# Side-chain swaps in a nanobody against a Leptospira nucleotidyltransferase domain protein

The target is a nucleotidyltransferase domain protein from Leptospira wolbachii.

Target sequence: MAGLFFFQNRDVLKMIQNEIKEKLRQIAKSHEKDGLEIIGYFGSFATNSENNKSDLDVLFRTTKIAADKYPGWKIFNLYEEVRKELEEEFKLKVDLADIDALTEIGKKYIIPSVVYV

Starting nanobody, numbered sequentially along the chain: QVQLQESGGGLVQAGGSLRLSCAASGHSIISFLMGWFRQAPGKEREFVGAIKSNGEPLSYADSVKDRFTISRDNAKNTVYLEMNNLKPEDTAVYYCAARLLIVLSGGGRMGQEYWGQGTQVTVSS

Computed backbone of the complex, before any changes:
Amino acid sequence: MAGLFFFQNRDVLKMIQNEIKEKLRQIAKSHEKDGLEIIGYFGSFATNSENNKSDLDVLFRTTKIAADKYPGWKIFNLYEEVRKELEEEFKLKVDLADIDALTEIGKKYIIPSVVYV
Amino acid sequence: QVQLQESGGGLVQAGGSLRLSCAASGHSIISFLMGWFRQAPGKEREFVGAIKSNGEPLSYADSVKDRFTISRDNAKNTVYLEMNNLKPEDTAVYYCAARLLIVLSGGGRMGQEYWGQGTQVTVSS
Repeated sequence: MAGLFFFQNRDVLKMIQNEIKEKLRQIAKSHEKDGLEIIGYFGSFATNSENNKSDLDVLFRTTKIAADKYPGWKIFNLYEEVRKELEEEFKLKVDLADIDALTEIGKKYIIPSVVYV
Repeated sequence: QVQLQESGGGLVQAGGSLRLSCAASGHSIISFLMGWFRQAPGKEREFVGAIKSNGEPLSYADSVKDRFTISRDNAKNTVYLEMNNLKPEDTAVYYCAARLLIVLSGGGRMGQEYWGQGTQVTVSS
């Protein structure tokens, strides 16, 4: 009884993680030309502690391509476009975090928990 | 929440150099994209340049590229603009700006803007 329960929960969790990774990869691919890279996700979905109110926390960075294409404050237009696309795809709230803007505390807490795409 | 104060402006001859400082207080700037803007009399405020929290420049306006350099010192909570080979058309009030890059539950809104009061730069011919 316990072995069957663990097998089923493990398979479901693996399927959920693979689905999250695949969707993130697809959206990241469509924004390669814009210079936005999705590194992975973290938080409750990465630790399998999510509930029906959980946000998906997505870690990203930008490249020189983004800096050239979206000068100044226009870079926030790209962030908002990607966030909205992720929210439509996952049907839940999405928070974006720029890896280059993490504090030392953020790095210690977030980086070890990242599920990379 | 973060307060920004520019300094280092003044009168300078064309071809000269000037270094502006933007001291931040009330919050660490490490979570912010920091930038410089300027506004000449009778014109709209224009972007000059921006720098990421890791110290890598994000971009510069074409009109200042190769003449201006943005840097930051997160330990001193300060951003700098080094202006070289100044031209009369660089005459403007220069503003430091910050935009929030991280929202981790209850901590403000991504892209929220903060502005300094500005510092005058006048380049004489």

Every structure here is a prediction, and each outcome reflects a computed assessment of the modelled interface, not a measurement.

## 1. L33R, S59K and L101W

In the starting design, our baseline, L33 of CDR1 rests on the target's W73 and F76. S59 of CDR2 hydrogen-bonds to the backbone of target G72, and L101 of CDR3 touches target F76 and A101. The variant ranks worse, with no reliable binding pose. Burying a charge at 33 or crowding in a tryptophan at 101 could be costly, but the swaps cannot be separated.

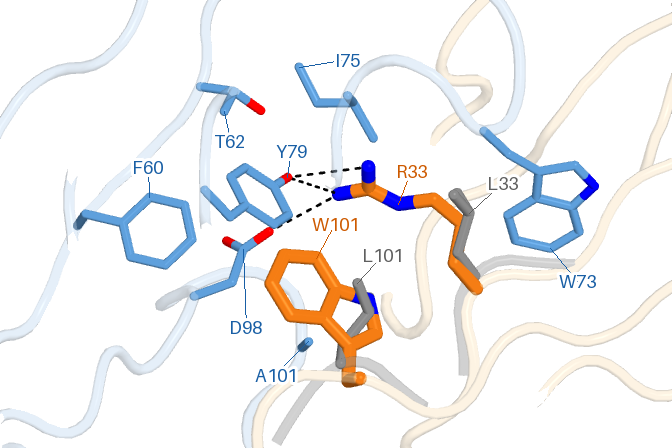
L101W and L33R near target W73, Y79, D98 and A101, with old side chains gray, new ones orange and target residues blue. The close-ups each come from a single predicted structure, whose polar contacts are dashed; the text counts only contacts that most of the models share.

## 2. I30S, S59W and R99N

I30 in CDR1 leans on target T103, S59 bonds to target G72, and R99 in CDR3 lies against target W73 and F76. Predicted affinity falls, and the binder's placement becomes uncertain. Serine offers less nonpolar surface at 30, while tryptophan replaces a small hydroxyl with a bulky ring at 59; either might contribute.

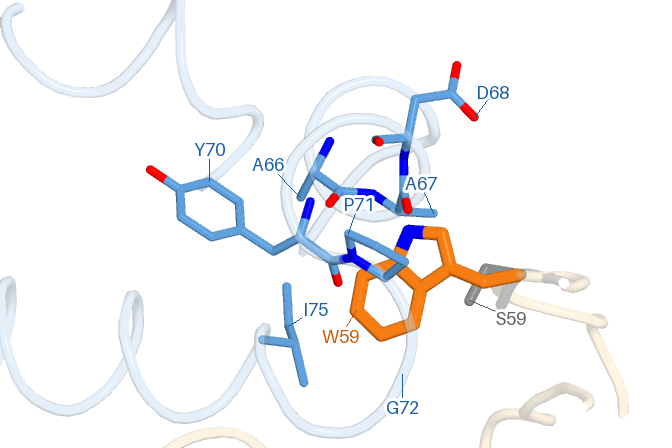
S59W laid onto the baseline pose, beside target A67, P71, G72 and I75.

## 3. R99G, L100R and L101A

These swaps are consecutive in CDR3. R99 contacts target W73 and F76, L100 only grazes F76, and L101 sits against target F76 and A101. This variant is predicted to bind more tightly and becomes the baseline.

G99 and R100 make little contact, but the binder's A101 now forms a backbone-to-backbone hydrogen bond with target D98, and V103 forms another with target L96. The binder's I102 also gains target A97, and E113 reaches target W73. Shedding bulk at 99 and 101 probably lets CDR3 pair with the target's strand, though no swap is tested alone.

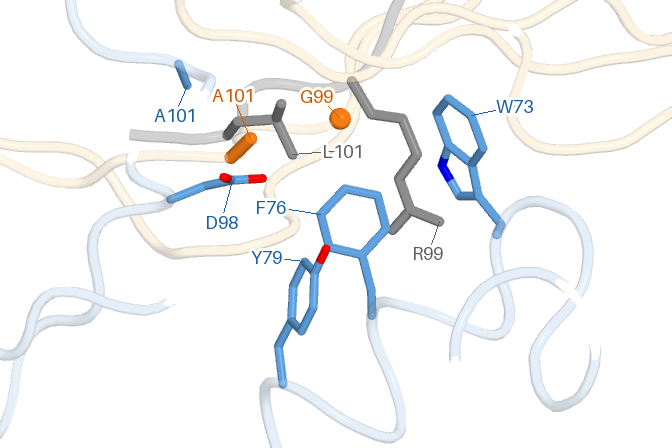
L101A and R99G with target W73, F76, Y79, D98 and A101.

## 4. N54G, R100Q and I102F

N54 in CDR2 lies against target D100. In CDR3, R100 brushes target F76, and I102 contacts target A97, A101 and L102. The result is a much poorer predicted binder without a dependable pose. Phenylalanine may be too large beside the paired strand, and losing the asparagine contact could also matter.

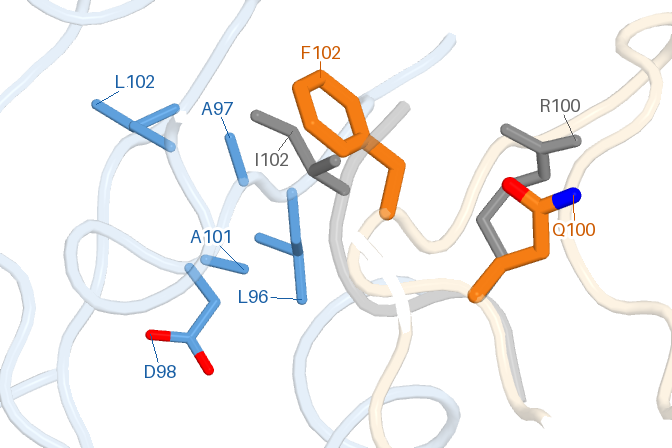
I102F and R100Q with target L96, A97, D98, A101 and L102.

## 5. L33V, A50E and I102L

L33 covers target W73 and F76, A50 in CDR2 just reaches W73, and I102 meets target A97, A101 and L102. Ranking drops sharply, and no trustworthy complex emerges. Two swaps look conservative, yet valine shortens the reach toward the aromatic pair and leucine changes the shape at 102. Glutamate may also put an unpartnered charge beside W73.

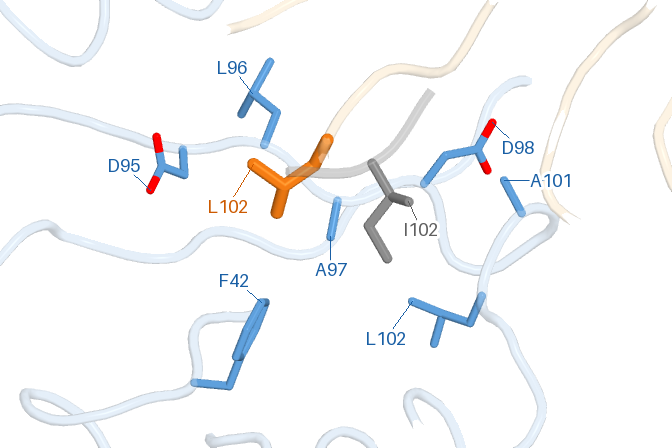
I102L near target A97, D98, A101 and L102.

## 6. I30V, I102A and L104I

I30 touches target T103. In CDR3, I102 touches target A97, A101 and L102, while L104 rests on target F42. Predicted affinity rises substantially, and all three swaps enter the baseline.

V30 keeps T103 and adds target A101. The binder's A102 retains target A97 and A101 but gives up L102. I104 now lies on the helical target residue I110, and the binder's M110 gains contact with target F76. A smaller residue at 102 plausibly lets the loop settle against the strand, although the credit belongs to the set.

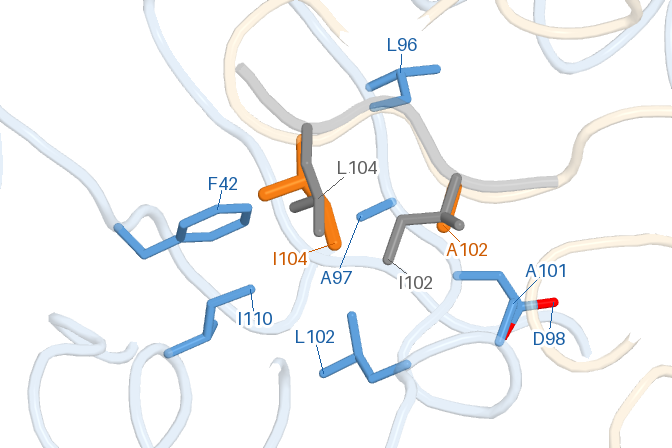
I102A and L104I with target F42, A97, A101, L102 and I110.

## 7. A102P

The binder's A102 touches target A97 and A101, and lies between the two residues that pair with the target's backbone. With proline here, the variant ranks far worse.

P102 turns toward target F60, Y79 and L96 and takes over the backbone bond to D98 from the binder's A101. V103 leaves target D95 for target A101, and M110 loses target F60 while gaining E80. N54 picks up a backbone bond to target D100. Proline is rigid and lacks a backbone NH, so it probably forces the loop out of register, at a cost the new contacts do not repay.

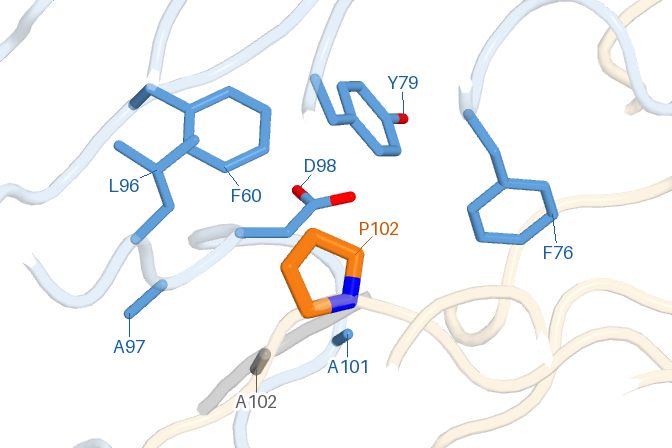
A102P with target F60, Y79, L96, A97 and D98.

## 8. A97W, G99T and S105T

Within CDR3, A97 sits against target W73, G99 skims W73 and F76, and S105 lightly touches target D57 and D95. The variant is predicted to bind much more weakly, and its pose is unresolved. All three swaps add bulk; tryptophan at 97 seems especially likely to take space that W73 needs.

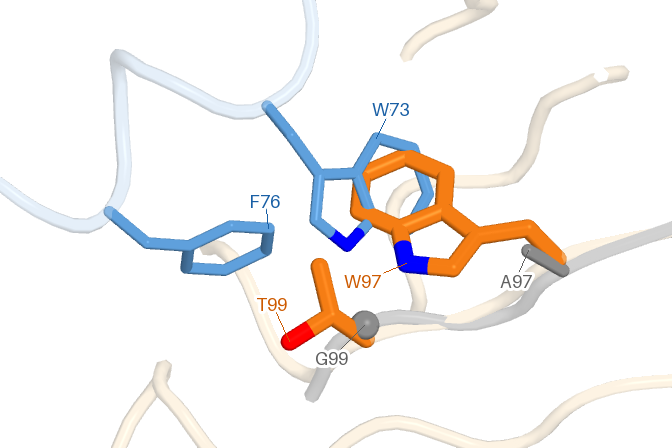
A97W and G99T overlaid on the baseline pose, with target W73 and F76.

## 9. S53G

S53 in CDR2 contacts A101 in a target loop. Removing its side chain gives a better predicted binder, which becomes the baseline.

G53 itself has only a glancing contact with target D100, but its neighbour N54 gains a backbone-to-backbone hydrogen bond with that residue. Glycine's small size and conformational freedom probably let CDR2 line up with the target's main chain.

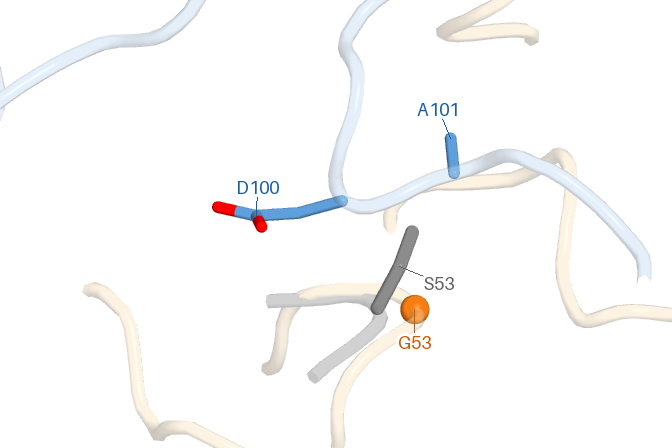
S53G beside target D100 and A101.

## 10. N54S

N54 both rests against target D100 and bonds to its backbone. With serine, predicted affinity falls steeply and the binder has no well-defined placement. This single swap shows that the position matters in the prediction, even though its hydrogen bond uses the main chain. Asparagine may support the local turn or fit against D100 in a way serine cannot.

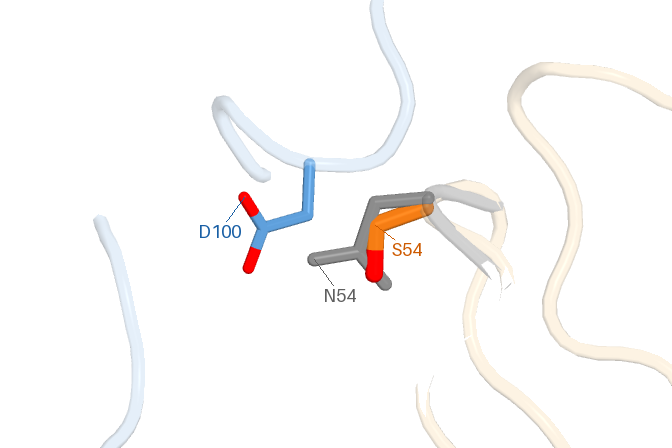
N54S placed on the baseline pose, next to target D100.

## 11. L58T

L58 in CDR2 lies on A67 in a target helix. The variant ranks about the same, and the baseline keeps leucine. T58 makes only slight contact with A67, while the binder's K52 gains a hydrogen bond to target T62. Either the leucine contact is worth little or the new bond offsets its loss.

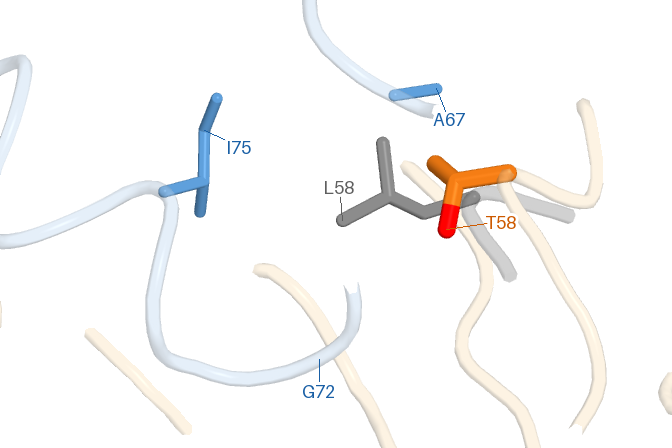
L58T with target A67, G72 and I75.

## 12. A102I

This swap restores the original isoleucine where the binder's A102 touches target A97 and A101. It is predicted to bind more weakly.

I102 regains target L102, S105 makes a backbone hydrogen bond with target D95, and K52 bonds to target T62. However, I104 slips off target I110 and onto F42. Alanine is thus favored here despite touching less, perhaps because the larger side chain displaces the next stretch of CDR3. That supports a role for I102A in variant 6.

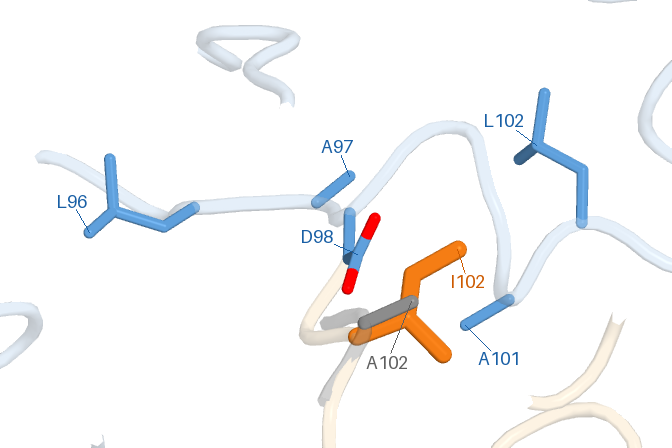
A102I with target L96, A97, D98, A101 and L102.

## 13. N54Y, A98P and E113Y

N54 contacts target D100 and bonds to its backbone, while A98 and E113, at opposite ends of CDR3, sit at the fringe of target W73. This combination ranks far worse and yields no credible pose. Replacing N54 is a likely cause, given variant 10, and proline could also distort the base of CDR3.

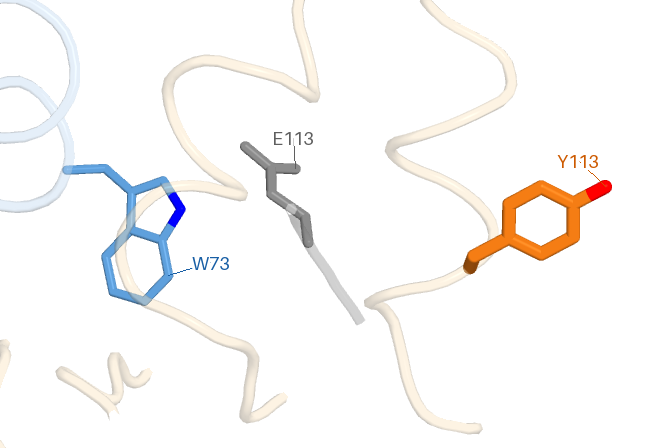
E113Y superimposed on the baseline pose, near target W73.

## 14. V30W, A101H and V103M

V30 touches target A101 and T103. The binder's A101 bonds to the backbone of target D98, and V103 bonds to that of L96 while leaning on D95. Predicted binding is much weaker, with the docking left uncertain. Each replacement is larger, and at 101 and 103 that may keep the two backbones from meeting. Valine also suits a strand better than methionine does.

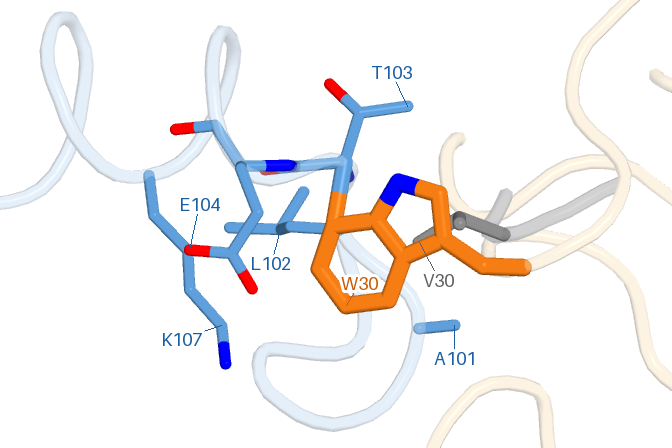
V30W near target A101, L102, T103, E104 and K107.

## 15. L33I, L58T and G99D

L33 lies on target W73 and F76, G99 grazes the same pair, and L58 touches target A67. The variant is a far poorer predicted binder, and no pose can be trusted. Since L58T alone made little difference, suspicion falls on the other two. Isoleucine branches closer to the backbone than leucine, and aspartate brings charge to an aromatic surface.

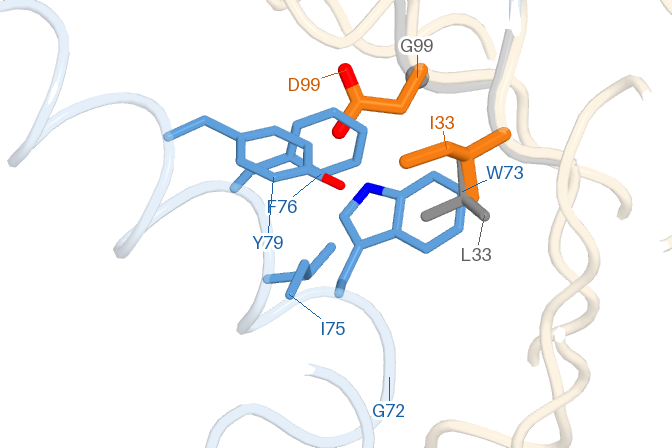
L33I and G99D laid onto the baseline pose, with target G72, W73, F76 and Y79.

## 16. S28I, K52A and G111R

S28 in CDR1 is in marginal contact with target T103, as G111 in CDR3 is with target F76. K52 in CDR2 lies against target D100 and forms a salt bridge with it. Predicted affinity drops heavily, leaving no settled pose. Alanine cannot keep the salt bridge, which is one plausible cause, but arginine at 111 might also crowd F76.

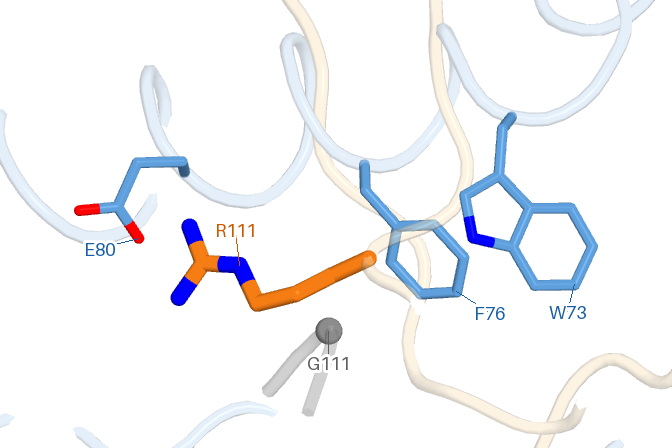
G111R set on the baseline pose, with target W73, F76 and E80.

## What the predictions favor against this target

The best design is variant 9, which carries I30V, S53G, R99G, L100R, L101A, I102A and L104I. It ranks far better than the start, and its interface is predicted with confidence.

Final sequence: QVQLQESGGGLVQAGGSLRLSCAASGHSIVSFLMGWFRQAPGKEREFVGAIKGNGEPLSYADSVKDRFTISRDNAKNTVYLEMNNLKPEDTAVYYCAAGRAAVISGGGRMGQEYWGQGTQVTVSS

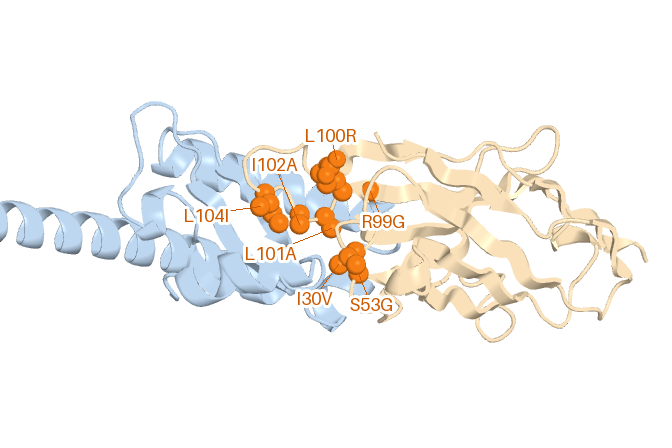
The final complex, with the target pale blue, the binder pale orange and side chains that differ from the start as orange spheres.

The predictions favor a CDR3 that pairs with the target's strand, with binder A101 bonded to target D98 and V103 to target L96. Small residues accompany that fit: glycine at 99 and alanine at 101 and 102, although only 102 is tested alone. Nonpolar side chains anchor the rest of the loop, I104 on target I110 and M110 on target F60, F76, Y79 and L96.

Around target D100, they favor glycine at 53 and asparagine at 54, alongside the K52 salt bridge. Nearby, V30 covers target A101 and T103, and S31 bonds to the backbone of target A101. Target W73 is met by the binder's nonpolar L33, F37 and A97, while F47 and the small, polar S59 engage target G72. Position 58 tolerates threonine.

The clearest things to avoid are proline or isoleucine at 102 and serine at 54. Extra bulk along the paired strand, and new bulk or charge facing W73 and F76, also look unfavorable, though that evidence comes from combined swaps.